Q: What is the starting design, and how does it sit? The target is a putative bacterial gamma-glutamylcyclotransferase, and the binder is a nanobody.

Target: MERLFVYGTLAPGRSNHYVLEDISGNWEAATLTAYMLDEGWGLEQGFPGIVPSDEGKEVRGSVFSSDHLSEYWSMIDEFEGSDYQRVLVQVRIESDEVIEAYVYALAT

Starting nanobody: QLQLVESGGGLVQAGGSLRLSCTASGSADIMGWFRQGPGKEREFVARILILTGRTNYVDSVKGRFTISRDNAKNTLYLQMNSLKSEDTAVYYCAAIRQIGRRFYWYWGKGTRVTVSS

Predicted structure:
Amino acid sequence: MERLFVYGTLAPGRSNHYVLEDISGNWEAATLTAYMLDEGWGLEQGFPGIVPSDEGKEVRGSVFSSDHLSEYWSMIDEFEGSDYQRVLVQVRIESDEVIEAYVYALAT
Amino acid sequence: QLQLVESGGGLVQAGGSLRLSCTASGSADIMGWFRQGPGKEREFVARILILTGRTNYVDSVKGRFTISRDNAKNTLYLQMNSLKSEDTAVYYCAAIRQIGRRFYWYWGKGTRVTVSS
């Protein structure tokens, strides 16, 4: 079971959701603490340009959980491109539980 | 640990210009500027990716502010032109080091910019 936190167009009902559409899994609301260093509206092409920070702001998004994500990481990485990197973070779901998920953060 | 020292703040008339500087005691992966106006939360202004030189700005300053870096001096600049009263704030230099999966944030003490009409 692997998890991907998204804020932007990969979420259900958004313009790039087709990227995840064929992957079997479950969606739930979640939050991540981060700073956004790219304009929020310019992030509609997939994922926010965030950098995780304990002093950051609450970023609302969704977690996609799937047993099949390992088969698709290369495809999703290619979709996000070289401006982003996949990193493991802690996110808070609606039950107030903290879980691990990957997020695409601003590449260094 | 990384130390950041800002300078260049001051009082300026609307329409005027200021150049802020931030000297870093070491390297970083991302550097940028944030600001906090009276009664407001700290907000992102601009950042530069150190490896590639790519920049980005909050919409309200695009075309007026320019972030740049002198690699030889380890110094970050913010050129602020066509200043408006809403640009009045304490400006903070920020630096980010990524070590493995961890992001370490470093902040300067800030430099005050006051734009009078």
């Amino acid at each position: 079971m692997e998890r991907l936190f998204v804020y932007g167009t990969l979420a259900p009902g958004r313009s790039n959701h087709y990227v995840l559409e064929d992957i079997s899994g479950n969606w739930e609301a979640a939050t991540l603490t981060a700073y956004m260093l790219d304009e929020g509206w310019g992030l509609e092409q997939g994922f926010p340009g965030i950098v995780p920070s304990d002093e950051g702001k609450e970023v609302r998004g969704s977690v996609f959980s799937s047993d099949h994500l390992s088969e698709y990481w290369s495809m999703i990485d290619e979709f996000e491109g070289s401006d982003y990197q996949r990193v493991l973070v802690q996110v808070r779901i609606e039950s107030d539980e903290v879980i691990e998920a990957y997020v695409y953060a601003l590449a260094t | 640990q990384l130390q950041l020292v800002e300078s260049g703040g001051g009082l300026v008339q609307a329409g005027g210009s200021l150049r802020l500087s931030c000297t870093a005691s070491g390297s970083a992966d991302i550097m940028g500027w944030f600001r906090q106006g009276p009664g407001k939360e700290r907000e992102f202004v601009a950042r530069i990716l150190i490896l590639t030189g790519r920049t980005n700005y909050v919409d309200s300053v695009k075309g007026r502010f320019t972030i740049s870096r002198d690699n030889a001096k380890n110094t970050l600049y913010l050129q602020m032109n066509s200043l408006k009263s809403e640009d009045t704030a304490v400006y903070y230099c920020a630096a980010i080091r990524q070590i493995g999966r961890r992001f370490y944030w470093y902040w300067g003490k800030g430099t005050r910019v006051t734009v009078s009409s």

A: All structures and binding effects here are computed predictions, not experimental measurements. Numbering runs sequentially along each chain rather than by an antibody scheme.

The nanobody lies mostly against the target's strands. Binder F34, F44 and R47 gather around target L37, while binder I96, F103, W105 and W107 cover a patch including target Y35, V51 and P52. Binder R47 and R54 form salt bridges with target D38 and D83, respectively.

Q: What does R47→Q + Q98→I + R101→L do to the nanobody?

A: Predicted affinity falls sharply. The substitutions remove the charge that pairs with target D38 and the amide that hydrogen-bonds to target Q85 and T108; binder R101 only grazes target L88 beforehand. The mutant has no reliable placement, and no single substitution can be blamed.

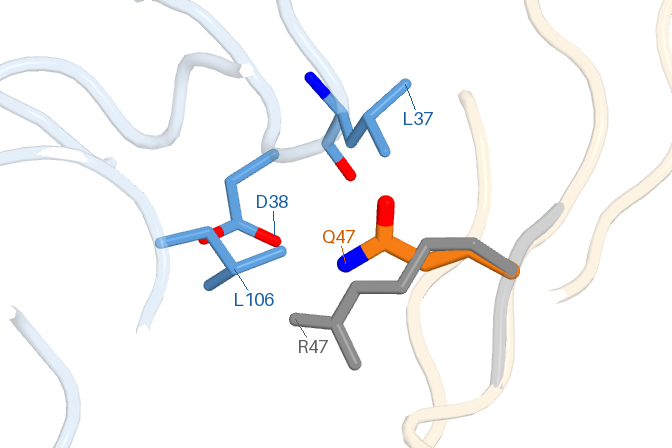
R47→Q on the earlier pose, with the old side chain gray, the new one orange and target L37, D38 and L106 blue. Each close-up shows one of several predicted models, with close polar atoms joined by dashes; only those that persist from model to model count as bonds in the text.

Q: And R54→T alone?

A: The predicted effect is strongly negative. Threonine is short and neutral, so it cannot replace arginine's salt bridge to target D83. That loss is a plausible cause, though the mutant's pose is uncertain.

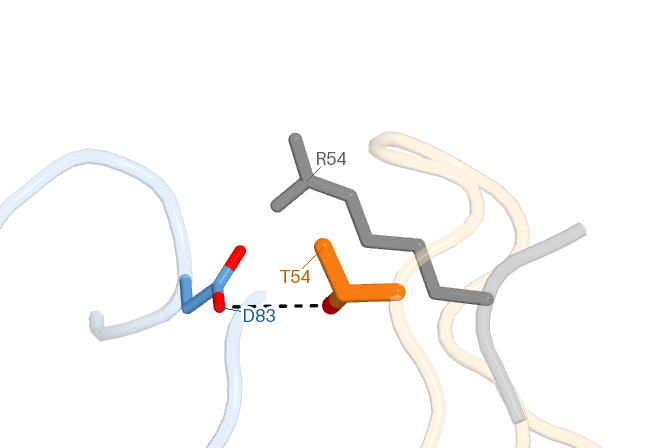
R54→T beside target D83.

Q: How does R47→V + Q98→Y + W105→L fare?

A: Predicted affinity decreases greatly, with no dependable pose. Besides changing the partners of target D38 and Q85, this mutant removes a tryptophan that lies against target Y35, V51 and S53 and hydrogen-bonds to the P52 backbone. Leucine's side chain cannot make that bond, but its share of the loss is unknown.

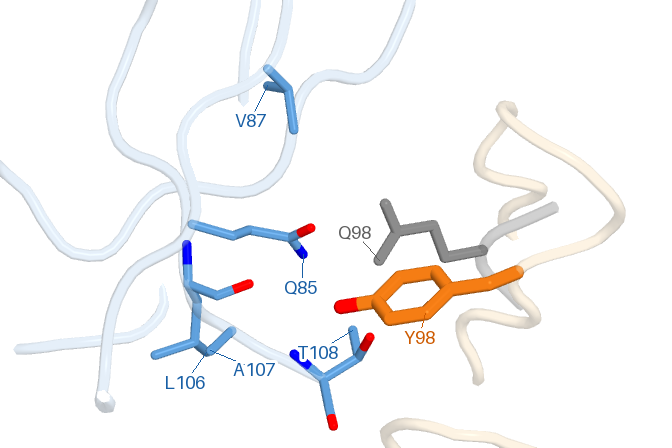
Q98→Y on the earlier pose, near target Q85, V87 and T108.

Q: What about F103→W?

A: It brings a large fall in predicted affinity. Binder F103 rests against target V51, P52 and V87. Tryptophan is also aromatic but bulkier, so it may not fit this nonpolar patch, although there is no trustworthy pose to confirm a clash.

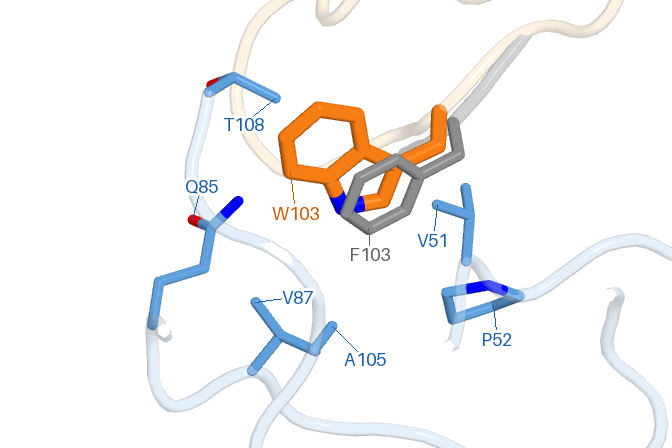
F103→W on the earlier pose, among target V51, P52 and V87.

Q: What happens with R47→Y + L51→R + Q98→L?

A: Predicted affinity rises greatly, and this mutant replaces the start as the running best. Binder Y47 stays against target L37 and L106 without the D38 salt bridge. Binder R51 hydrogen-bonds to the backbone of target T108, which leucine only brushes, while binder L98 gives up glutamine's hydrogen bonds.

Elsewhere, binder N56 gains a bond to the target L37 backbone, and binder R101 pairs backbone to backbone with target L88, despite approaching the positive target R86. Binder W107 loses its bond to target E55. The new backbone bonds may outweigh the losses, but the credit belongs to the combination.

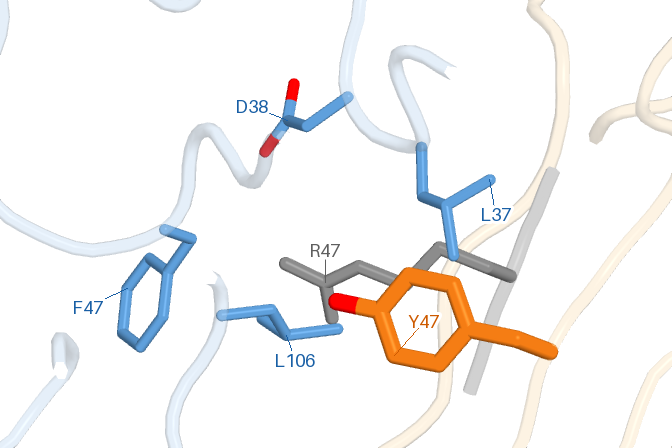
R47→Y near target L37, D38 and L106.

Q: On that background, what does D29→L + R54→L + R101→Y do?

A: The predicted effect is heavily negative. In the running best, binder D29 contacts target T108, binder R54 pairs with target D83, and binder R101 lies against target L88 and Y102. The mutant cannot be placed reliably. Losing the D83 bridge may matter, as with R54→T, but the other substitutions could contribute.

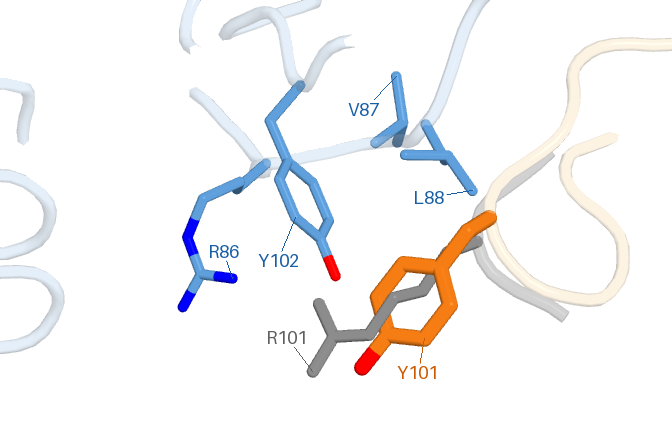
R101→Y near target R86, L88 and Y102.

Q: And L49→W + R54→S + L98→I?

A: Predicted affinity falls steeply, and the pose is unresolved. Serine cannot form the salt bridge to target D83, tryptophan adds bulk where binder L49 meets target L106, and isoleucine reshapes a lightly contacting position. Their effects cannot be separated.

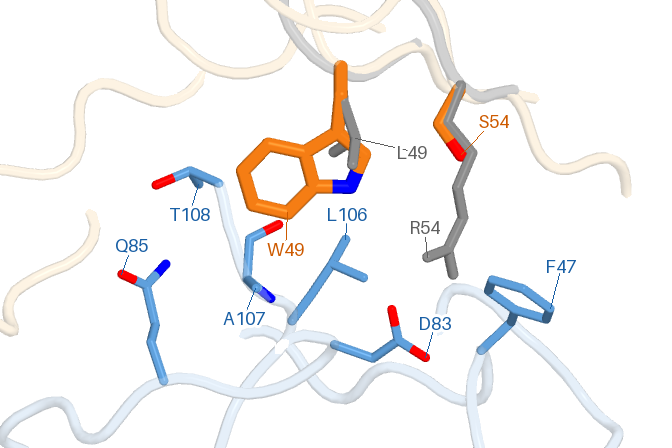
L49→W + R54→S on the earlier pose, near target D83 and L106.

Q: What does N56→Y change?

A: Predicted affinity decreases. Binder N56 hydrogen-bonds to the backbone of target L37, whereas tyrosine leans on target W41 instead. The aromatic contact apparently does not repay the loss of a well-placed polar bond.

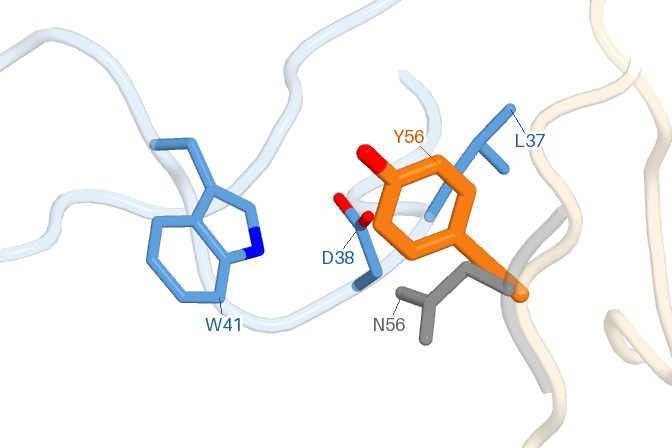
N56→Y near target L37, D38 and W41.

Q: How about R102→Y?

A: There is a large decrease in predicted affinity. Both side chains lie against target L88, but arginine's salt bridge with target E100 becomes a hydrogen bond from neutral tyrosine. Since the packing survives, the positive charge seems to be what matters.

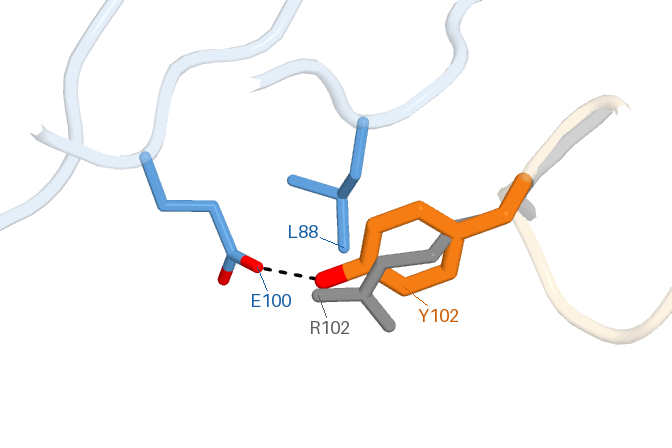
R102→Y beside target L88 and E100.

Q: What comes of R54→W?

A: Predicted affinity falls far below the running best, with no credible pose. Tryptophan is large but has no charge to offer target D83. Small threonine also fares poorly here, which suggests that bulk cannot stand in for the salt bridge.

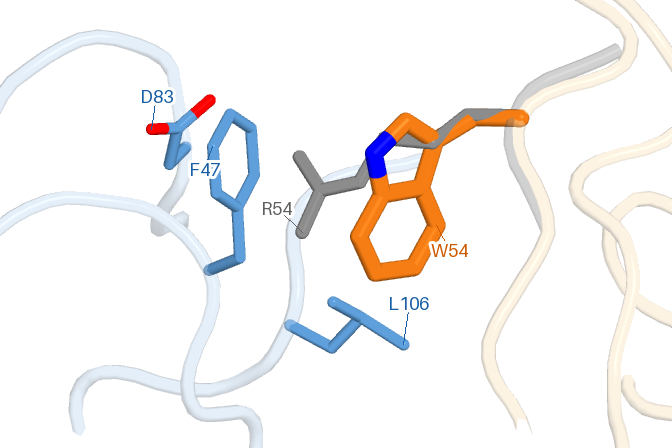
R54→W on the earlier pose, near target F47, D83 and L106.

Q: And G100→E?

A: The predicted effect is positive, and the substitution joins the running best. Binder position 100 only skims target L88 before and after, so the contacts do not explain the gain.

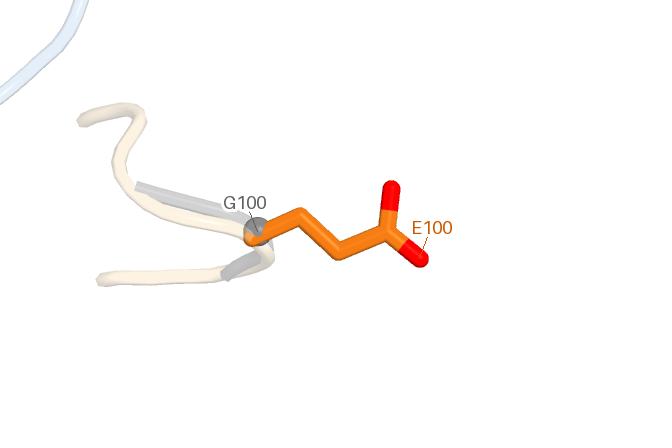
G100→E, with no target residue close enough to be drawn.

Q: What does R101→K do?

A: Predicted affinity is essentially unchanged, so the running best keeps R101. Lysine preserves the backbone pairing with target L88, the packing against target L88 and Y102, and the like charge near target R86. An added hydrogen bond to Y102 brings no clear benefit. Either long, positive side chain appears to serve.

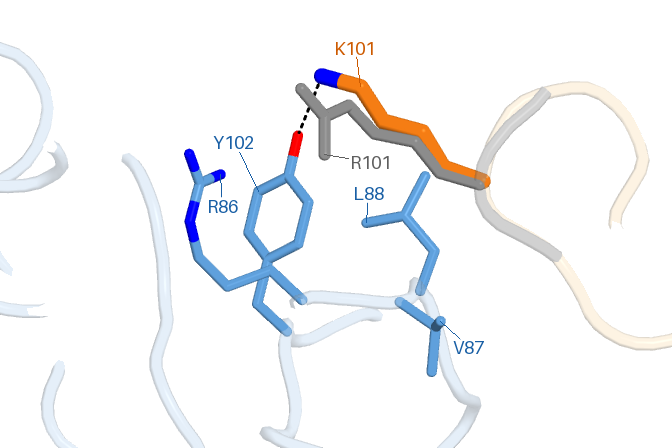
R101→K near target R86, L88 and Y102.

Q: How does L98→R compare?

A: Predicted affinity decreases sharply. Binder L98 makes only glancing contact with target Q85, V87 and T108, yet the mutant has no reliable pose. A longer, charged side chain may be hard to accommodate there; light contact does not make a position free to vary.

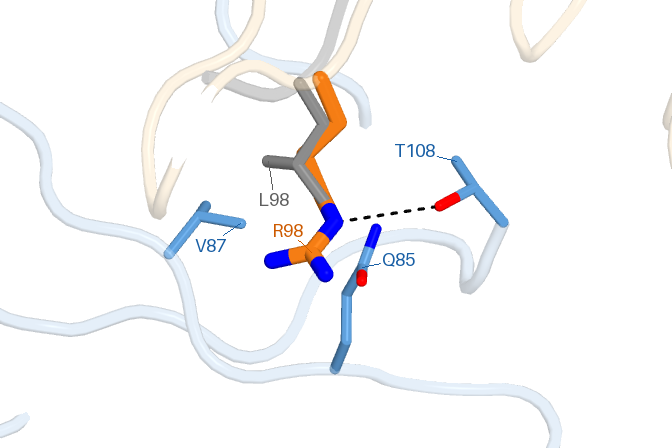
L98→R near target Q85, V87 and T108.

Q: What about Y47→N?

A: Its predicted effect is strongly negative. In the current running best, binder Y47 lies against target L37 and L106 and also hydrogen-bonds to target D38. Asparagine is probably too short to cover that surface, though the mutant's placement is uncertain.

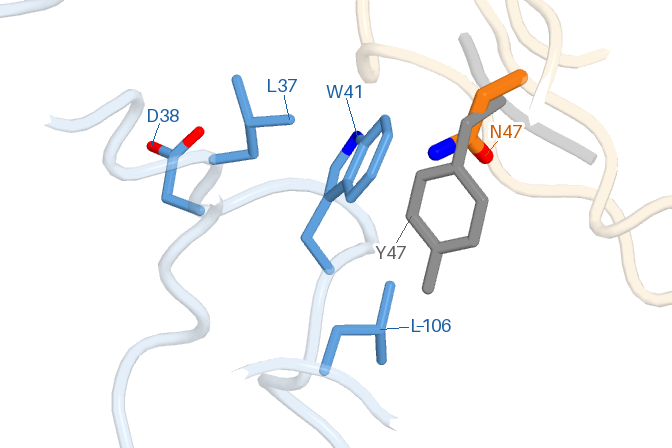
Y47→N near target L37, D38, W41 and L106.

Q: And Y47→R?

A: Predicted affinity increases, so the running best returns to the starting residue here. Binder R47 lies against target L37 and now hydrogen-bonds to its backbone, rather than forming the original D38 salt bridge. Binder I30 and L49 lose their packing against target L106, and binder N56 loses a bond to target D38.

Arginine's reach to the backbone may outweigh those losses. The result also suggests that tyrosine is not the source of the earlier combined gain.

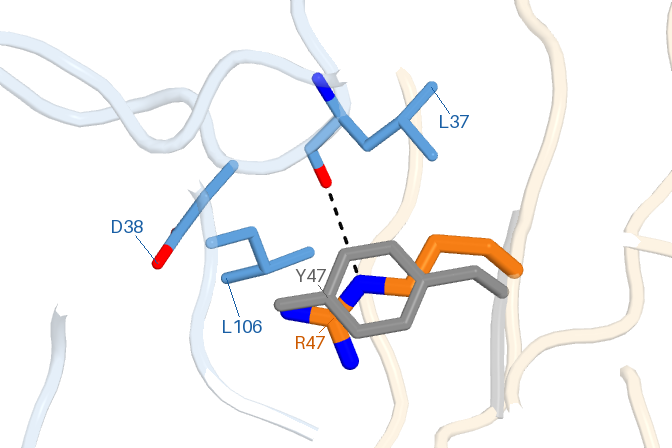
Y47→R near target L37, D38 and L106.

Q: What is the effect of D29→Y + L49→V + L98→Q?

A: Predicted affinity falls a long way. Beforehand, binder D29 rests against target T108, while binder L49 and L98 have only faint contacts in the same region. Without a dependable pose or separate mutants, the cause stays open.

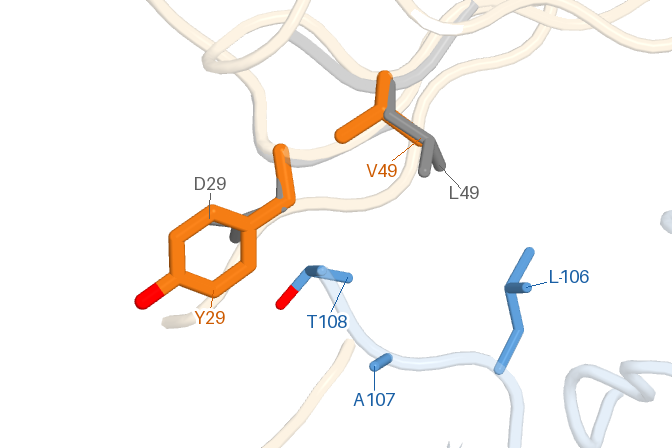
D29→Y + L49→V on the earlier pose, near target L106, A107 and T108.

Q: How does R102→L fare?

A: Predicted affinity decreases greatly, and no convincing pose emerges. Leucine could in principle contact target L88, but it cannot form a salt bridge with target E100. As with tyrosine, the missing charge is the likely problem.

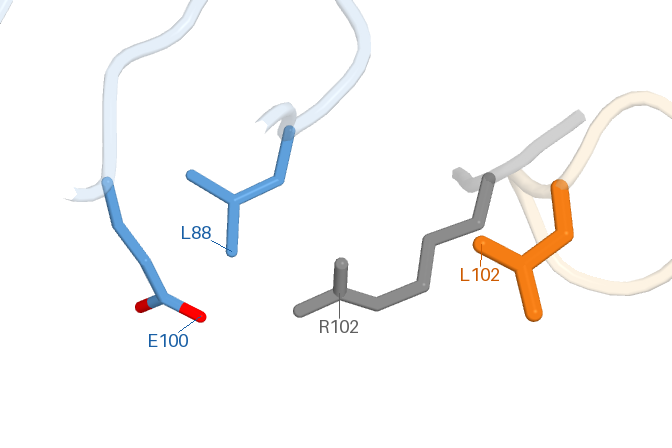
R102→L beside target L88 and E100.

Q: Which design ranks highest overall?

A: It is the start with L51→R + Q98→L + G100→E. Its predicted affinity is far higher than the start's, and its interface is modelled with confidence.

Final nanobody: QLQLVESGGGLVQAGGSLRLSCTASGSADIMGWFRQGPGKEREFVARILIRTGRTNYVDSVKGRFTISRDNAKNTLYLQMNSLKSEDTAVYYCAAIRLIERRFYWYWGKGTRVTVSS

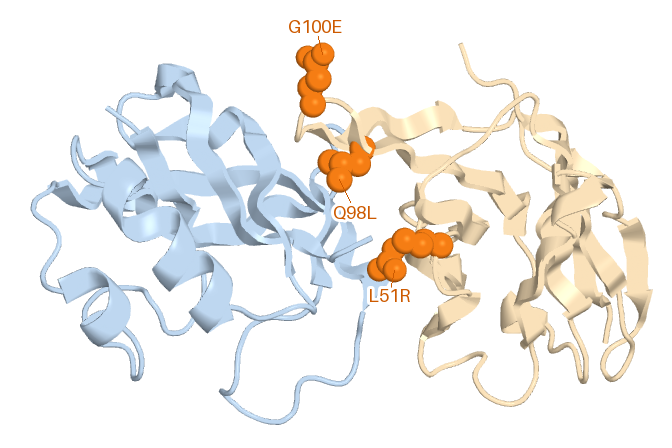
The whole final complex, with the target pale blue, the binder pale orange and the side chains that differ from the start as orange spheres.

Q: What does this target want from a binder?

A: The predictions favor a nonpolar, largely aromatic core: binder F34 and F44 on target L37, and binder I96, F103, W105 and W107 across target Y35, V51 and P52. Of these, only F103 is varied alone, and phenylalanine is preferred to tryptophan.

Around that core, they favor hydrogen bonds to the target's backbone: binder R47 and N56 to L37, binder R51 to T108, and the main chain of binder R101 or K101 to L88. Arginine is preferred at binder 102, facing target E100, and at binder 54, although its bridge to target D83 is not among the final design's contacts. Glutamate is favored at binder 100 for no evident reason, and R51 and L98 are favored as part of a combination.

The predictions argue against neutral replacements at binder 54 or 102, asparagine at 47, tyrosine at 56, arginine at 98 and extra bulk at 103.